Mutating a minibinder against a Tamlana esterase

The target is an esterase from Tamlana.

Target sequence: MNLLFKMSSLLLFVFCCTPNWSQGQTSESTYNIIDIYKATKQNYDSAKMITPLITEDIKYDENIVYKKTRQKKLELDVYSPSKKSKKLMPAVILVHGGGWLTGQKENQRVMAQHLALKGFVGISIAYSLSLEARYPASVFDVKDAIKWVRKNAKKYKINPNQIAVLGADSGGLLATLAGTTSHLKVFSTDDDISEKVQAVINIDGIVSLVHRNAPTENSMASIWLNGSRDKNEKSWMEASPLQYVGEQTPPVLFINGPNPEIHAGKSDMTTLLKIFQTYTETRTIPNAPPAFWLMDPWFDMTLDYSVNFLNKVFGRS

Starting binder: SEEEKIVKKLVKSFKKEYKEYKEKNPDADKAKLNYSIVMLLSILKGVVDEKTYEEYKKELEKL

The two are predicted to dock like this:
């Protein structure tokens, strides 16, 4: 499906020529759980909408400001087990999809809440979208969220050495980039709070925008990276997690849907991880619809794979 | 305005390509087609006012 790819030049013109025109008119986009379910259900009879949990077993700390930008206050939601425990818990930072152009932290709310039922602290974050600020703003936003979690670990009973980043679609690239660059200067700021993470979960996220098997045209990436691949190749390379894989890259889980175009470079990445003796898994969900992690039964599969992987990484059962 | 003209061209071009794709691919996965509409609507919501958005939403949902 490439209808929006053919329109990339016109999309770029709209955003470049009207930078201050109607910078988001509501707090919630139409790229949400309900509208994605409606778009899918007619052709996928097994699709079931996921819904937020309302339970005494979860402590809800929503709409916490973690960063102020020129355009808005970036917020996150924290979901933790309500039962008191003396043990510190691992944390999972969830980074939503939407092509860097749309989406909101509420898209990952249900997964964060289910993770809380499994003994994690689930943290769903907002980040700068392309219309608000282009690359590299969202890359720094994710790193700032990681630092916020580490800074507040005592308050939420988080083990600061057991922080994972889980991302879907555009958030999958952002999560993987955070994991592969946490010890490098390429996206570093001038603070002394570690941005290191101990696990990455990539759900249908691109790892290389420049791989030989990657599409040469990607309108979402062109808008985010402020130029087409041939005109701005340096930024496309810099934003590609694959080039940073090394000995310090944490364990990675890949959860892949059926679209082969977005998986370019993942076999190279898993080969490198295995050479470094770094734990990695790849799970494929065949015949899944677009944005499959936002609805059952694929949501439940994605959650199960994620929990099993994190339990192995953090030595839990 | 010039912005309104650009957005109108974008929606018109999308509708044309959408209809041509459906004609050439009668067995196309409708979920992928509907997803492309959801993505276009999400982009429009960030660019146009609510009245204009609702007009385009009605127009695109008829596809």
């Amino acid at each position: 499906m490439n209808l929006l790819f053919k329109m990339s030049s016109l999309l770029l013109f709209v955003f470049c020529c009207t930078p201050n025109w109607s910078q988001g008119q509501t707090s919630e986009s139409t790229y949400n759980i309900i509208d994605i379910y409606k778009a899918t259900k007619q052709n996928y009879d097994s699709a079931k909408m996921i819904t937020p949990l309302i339970t005494e077993d979860i402590k809800y700390d929503e709409n916490i400001v973690y960063k102020k930008t020129r355009q808005k206050k970036l917020e996150l939601d924290v979901y933790s087990p309500s039962k008191k425990s003396k043990k510190l818990m691992p944390a999972v930072i969830l980074v939503h999809g939407g092509g860097w152009l749309t989406g909101q932290k509420e898209n990952q709310r249900v997964m964060a809440q289910h993770l809380a039922l499994k003994g994690f602290v689930g943290i769903s974050i907002a980040y700068s979208l392309s219309l608000e600020a282009r690359y590299p703003a969202s890359v720094f936003d994710v790193k700032d969220a990681i630092k916020w979690v580490r800074k507040n670990a005592k308050k939420y009973k988080i083990n600061p050495n057991q922080i994972a980043v889980l991302g879907a679609d555009s958030g999958g690239l952002l999560a993987t980039l955070a994991g592969t660059t946490s010890h490098l200067k390429v996206f570093s700021t001038d603070d002394d709070i570690s941005e290191k993470v101990q696990a990455v979960i990539n759900i249908d996220g691109i790892v290389s925008l420049v791989h030989r098997n990657a599409p040469t045209e990607n309108s979402m990436a062109s808008i985010w990276l402020n130029g087409s691949r041939d005109k701005n190749e340096k930024s496309w390379m810099e934003a590609s997690p694959l080039q940073y894989v090394g000995e310090q890259t944490p364990p990675v889980l890949f959860i892949n849907g059926p679209n082969p175009e977005i998986h370019a470079g993942k076999s190279d990445m898993t080969t490198l991880l295995k050479i470094f003796q770094t734990y990695t898994e790849t799970r494929t969900i065949p015949n899944a619809p677009p944005a499959f992690w936002l609805m059952d039964p694929w949501f439940d599969m994605t959650l199960d794979y994620s929990v099993n992987f994190l339990n192995k990484v953090f030595g839990r059962s | 305005s010039e912005e309104e003209k650009i957005v109108k061209k974008l929606v018109k071009s999308f509708k044309k390509e959408y209809k041509e794709y459906k004609e050439k691919n009668p067995d196309a996965d409708k979920a992928k087609l509907n997803y492309s509409i959801v993505m276009l609507l999400s982009i429009l919501k960030g660019v146009v006012d609510e009245k204009t958005y609702e007009e385009y939403k009605k127009e695109l949902e008829k596809l």

All structures and binding effects here are computed estimates, which only experiments could confirm.

1. The A31L variant is predicted to bind far worse than the starting design. In helix 2 of the binder, A31 rests its methyl group against target Y44. With leucine there, the model finds no reliable placement for the binder, which suggests too little room for a larger side chain. The starting design remains the current lead.

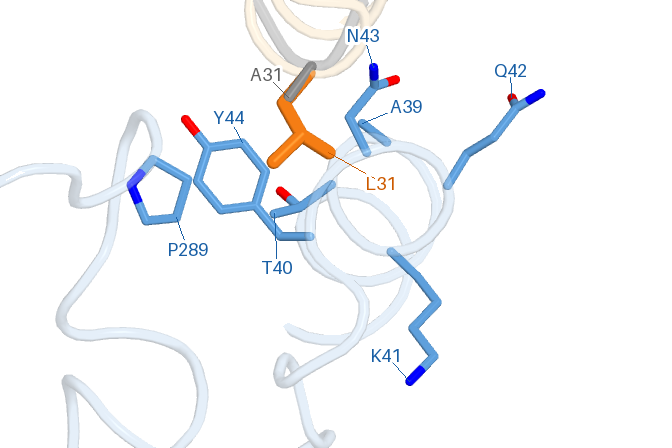
A31L laid onto the earlier pose near target A39, N43 and Y44, with the old side chain gray, the new one orange and target residues blue. These views use one predicted model apiece and draw its polar contacts as dashes; the text follows the consensus of the predictions, so the two can differ.

2. S42T ranks far worse than the current lead. Binder S42, in helix 2, lies against target T102 and makes a backbone hydrogen bond with target T30. Threonine keeps the hydroxyl, yet the variant has no dependable binding mode. Its extra methyl group, branching next to the backbone, may crowd this spot or strain the helix.

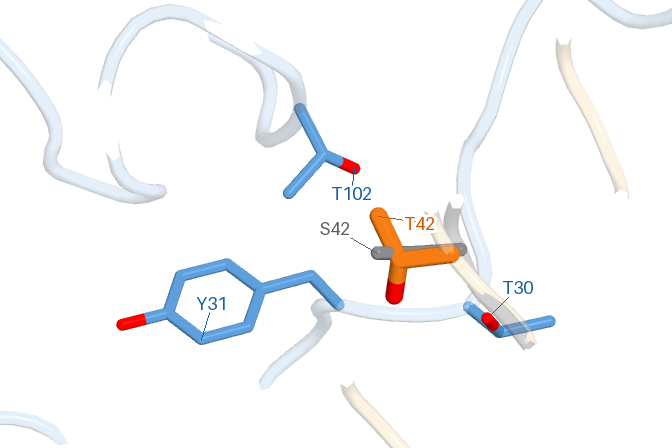
S42T laid onto the earlier pose, with target T30, Y31 and T102.

3. D29E/K30Y/I43L is much less likely to bind, by the model. In the current lead, loop residue D29 hydrogen-bonds to target Y44, while in helix 2, K30 touches target N43 and I43 meets target F15 and L101. The variant cannot be placed with confidence, and the damage cannot be assigned to any one mutation.

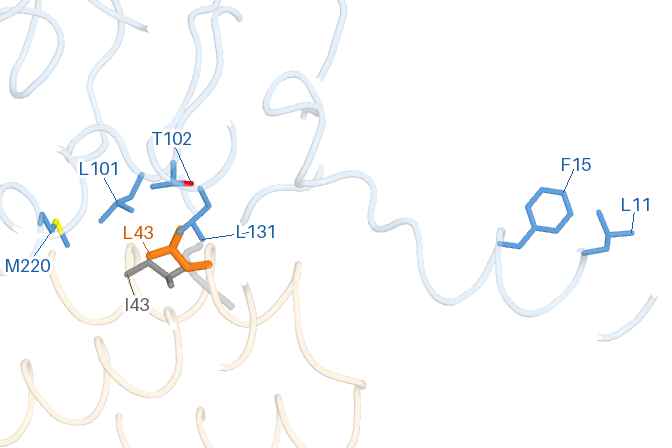
I43L with target F15, L101, T102 and L131.

4. E3K is computed to be favorable. In binder helix 1, the glutamate contacts target T18 and W21; the lysine keeps only W21, and nearby binder I6 gains target F15. Lysine's hydrocarbon stem can lie along an aromatic ring, but no salt bridge appears, so the contacts do not clearly explain why reversing the charge helps. This variant becomes the current lead.

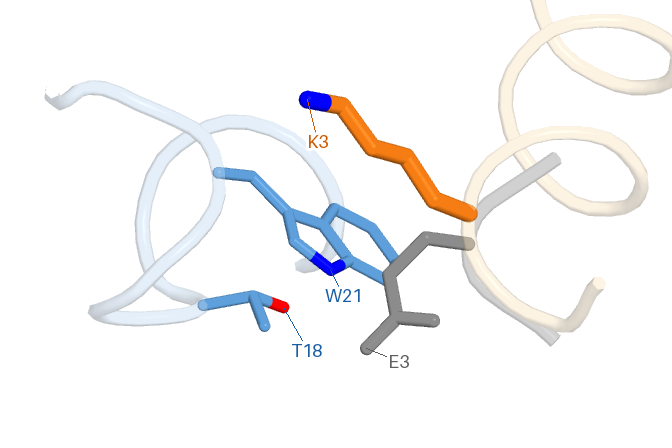
E3K beside target T18 and W21.

5. Y35F/L41F/V47I, all in helix 2, is expected to be a weaker binder. Binder F35 retains the tyrosine's contacts with target Y31, I36 and P290 and adds A291, while position 41 still only grazes target T30. Position 47 trades target F15 and W21 for L131. The binder shifts, and its E17 hydrogen-bonds to target S219 but also approaches the similarly charged target E217. That repulsion may contribute, though the mutations' effects cannot be separated.

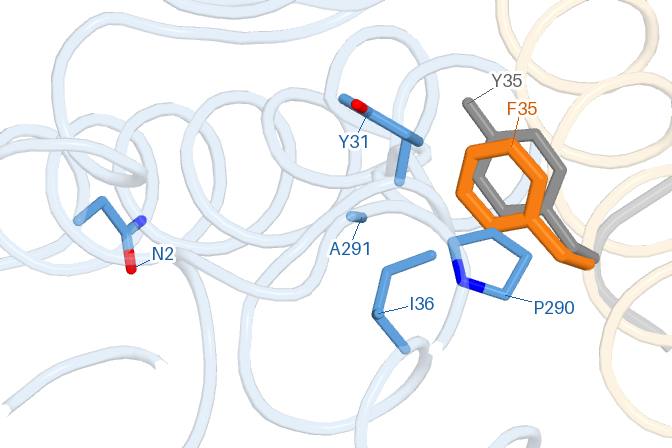
Y35F among target Y31, I36, P290 and A291.

6. S13A/D29E/G46I ranks worse, leaving E3K alone as the current lead. In binder helix 1, position 13 goes from no stable contact to brushing target M7 and L10. Binder E29 keeps the hydrogen bond to target Y44 but loses the packing. In helix 2, I46 presses against target W21 and L131, where glycine only skimmed W21 and S22. Even with a new salt bridge from binder E17 to target K6, the added contacts do not yield a better design.

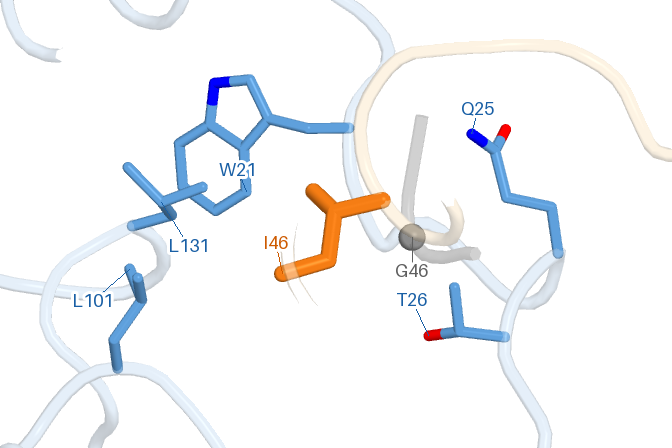
G46I with target W21, L101 and L131.

7. M39I is predicted to bind worse. From helix 2, binder M39 reaches target L4, Y31, G98 and T102. Isoleucine keeps L4 and Y31 and picks up M220, but gives up G98 and T102. A shorter, branched side chain probably cannot follow methionine's path toward this target loop.

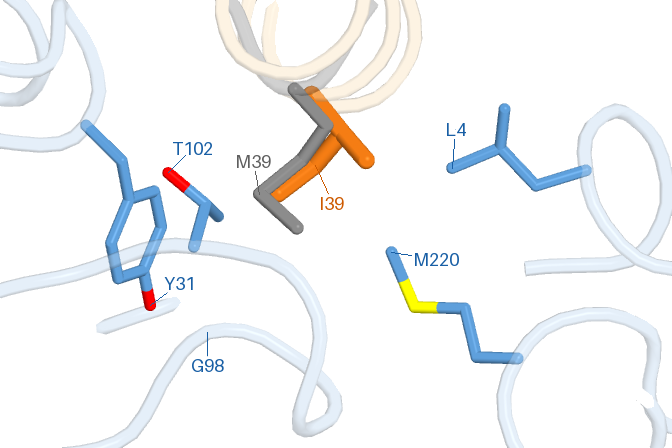
M39I with target Y31, G98, T102 and M220.

8. Y35E is computed to be strongly unfavorable. The ring of binder Y35 nestles against target Y31, I36 and P290, and with glutamate no convincing complex is predicted. The likely cost is both the loss of aromatic packing and the placement of a charge against a largely nonpolar patch.

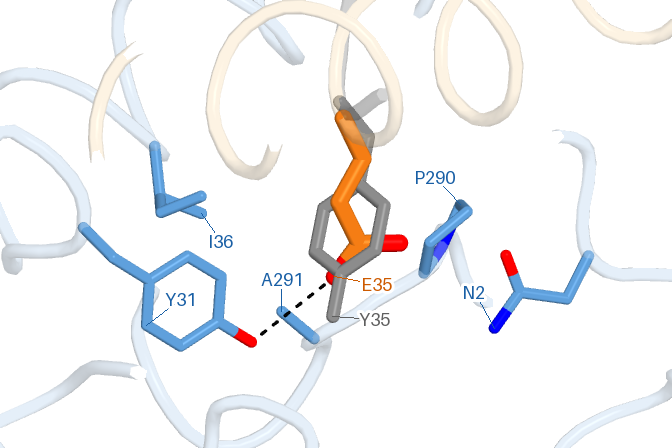
Y35E with target Y31, I36 and P290.

9. K32R ranks far better and joins E3K in the current lead. Both lysine and arginine at this helix 2 position lean on target P290, and the contact changes lie elsewhere. Binder I6 gains target L131 and I223, and binder L10 also gains I223, while binder K3 leaves target W21 and M39 leaves target T102. Arginine's flat guanidinium group may sit better against proline and help settle the binder, although the local contacts do not account for so large a gain.

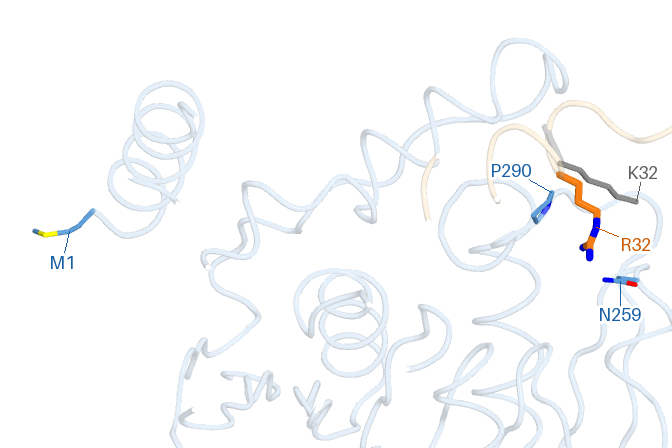
K32R near target N259 and P290.

10. L10I/K30R/V47I is expected to be a much weaker binder. Position 10, in helix 1, moves from target S219 and I223 to target L10 and L11. Binder R30 meets target N43 more fully than lysine did, and position 47 swaps a glancing contact with target L131 for W21. Binder I6 also loses target L131 and I223. The combination undoes the helix 1 contacts that came with K32R, a plausible reason for the drop.

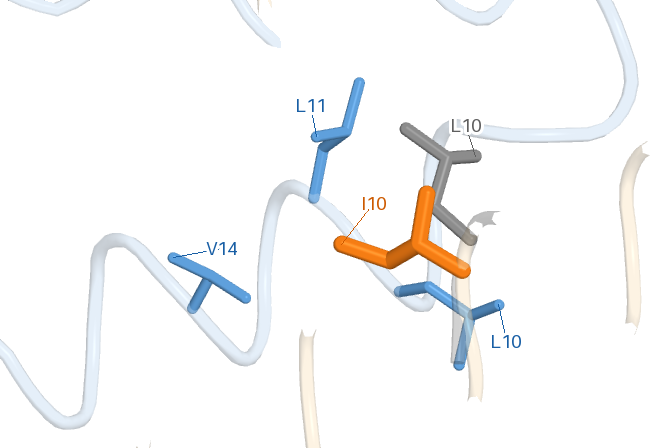
L10I with target L10, L11 and V14, the old binder laid onto the new pose.

11. I43V ranks about the same as the current lead and is not carried forward. Either side chain at this helix 2 position contacts target L101 and T102. Valine is also branched and nonpolar, so isoleucine's extra carbon appears dispensable.

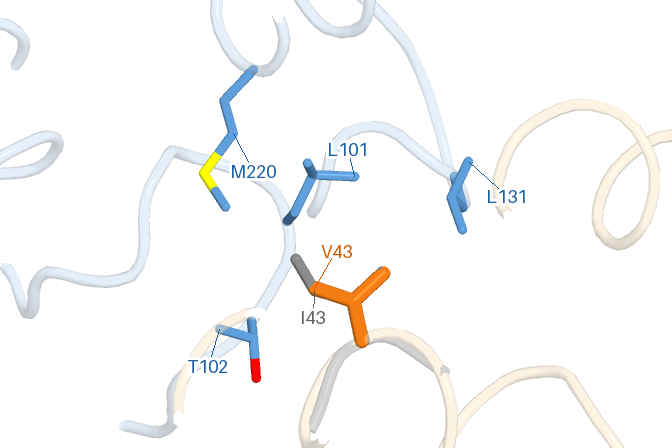
I43V beside target L101 and T102.

12. A31D makes the design far less likely to bind, by the model. Alanine fits against target Y44, whereas aspartate leaves the binder without a trustworthy position. Burying a charge could add a penalty, but since nonpolar leucine also fares badly here, limited space is the simpler inference.

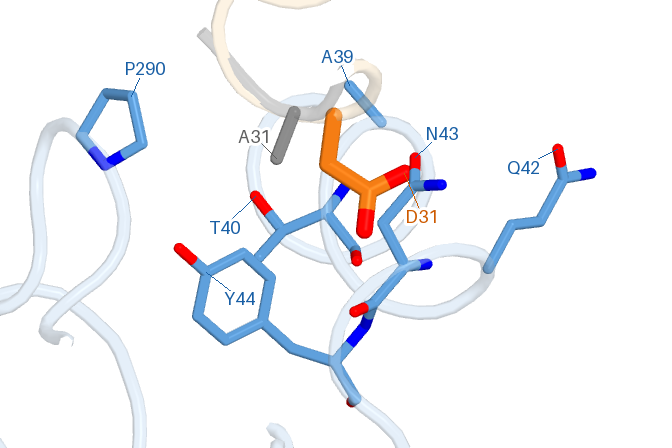
A31D laid onto the earlier pose, near target A39, N43 and Y44.

13. K30F is computed to be roughly neutral, and the current lead keeps its lysine. Both side chains make only marginal contact with target N43, which may explain the tolerance. Binder D29 loses its hydrogen bond and packing with target Y44, while binder A31 gains target N43 and binder V38 gains target Y31. These changes either offset each other or matter little.

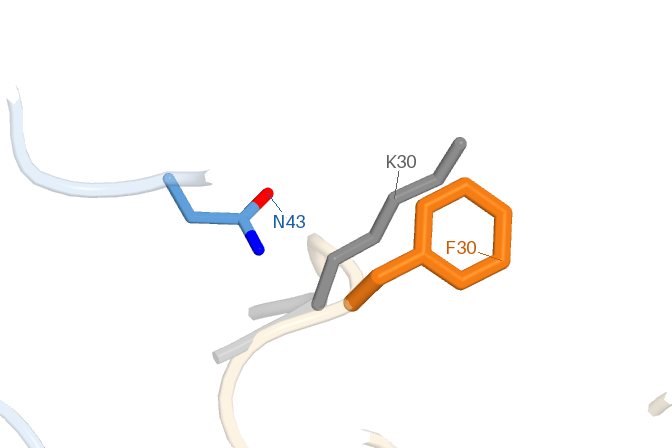
K30F next to target N43.

14. With M39F, the design is predicted to bind worse. Phenylalanine retains methionine's contacts with target Y31, G98 and M220 and adds G99 and T102. However, the binder moves, losing the backbone hydrogen bond between its V38 and target T30 and the hydrogen bond from its S42 to target S29. Together with M39I, this suggests that the site suits a long, flexible chain better than a branched one or a rigid ring.

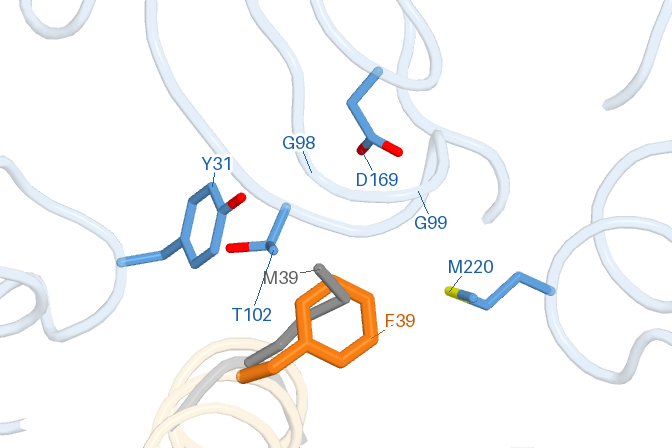
M39F among target Y31, G98, G99, T102 and M220.

15. E23K/N34R/L40I is expected to be a stronger binder and becomes the current lead. In binder helix 2, R34 preserves asparagine's packing against target A39 and the hydrogen bond to that residue's backbone, then extends to touch target Q42 and hydrogen-bond to N43. Binder I40 lightly brushes target M220, where leucine had no lasting contact, and position 23 in helix 1 has no steady partner before or after. Elsewhere, binder K45 gains contact with target T30 as binder V38 loses its hydrogen bond there. Arginine's reach is a plausible contributor, but none of these mutations is tested alone.

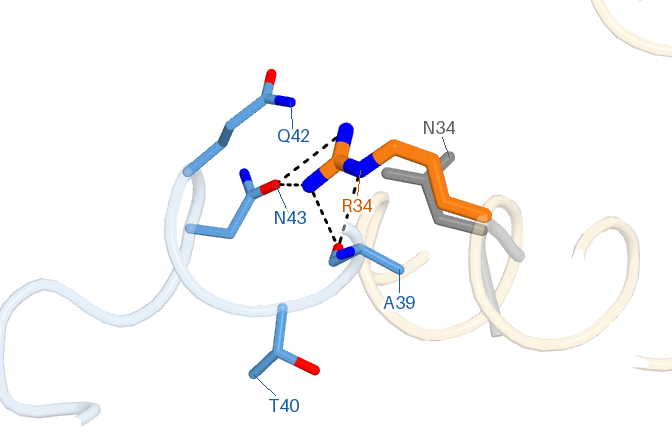
N34R with target A39, T40, Q42 and N43.

The best design overall carries E3K/E23K/K32R/N34R/L40I. It is predicted to bind far better than the starting design, with a confidently modelled interface.

Final binder: SEKEKIVKKLVKSFKKEYKEYKKKNPDADKARLRYSIVMILSILKGVVDEKTYEEYKKELEKL

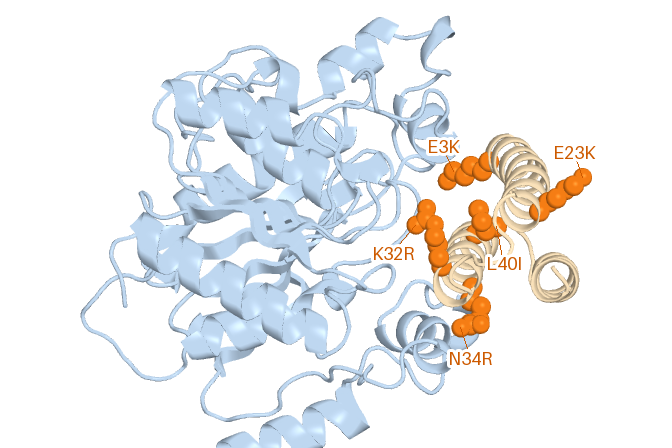
The whole final complex, with the target pale blue, the binder pale orange and side chains that differ from the start as orange spheres.

The predictions favor an interface carried mainly by binder helix 2. It calls for a small alanine at 31 against target Y44, an aromatic tyrosine at 35 against target Y31, I36 and P290, a flexible methionine at 39 among target Y31, G98 and M220, and a compact serine at 42 beside target T30 and T102. Arginine is strongly preferred to lysine at 32, next to target P290. Arginine at 34, reaching target Q42 and N43, is supported only in combination with E23K and L40I.

In binder helix 1, the favored arrangement places nonpolar I6 and L10 around target L131, S219 and I223, and lysine is preferred to glutamate at 3. Binder position 43 accepts isoleucine or valine against target L101 and T102, and peripheral position 30 accepts lysine or phenylalanine.

The predictions argue against enlarging binder positions 31 or 42, putting a negative charge at 35, or using a branched or aromatic side chain at 39. Extra contacts deserve caution when they come with a shifted binder or the loss of existing packing.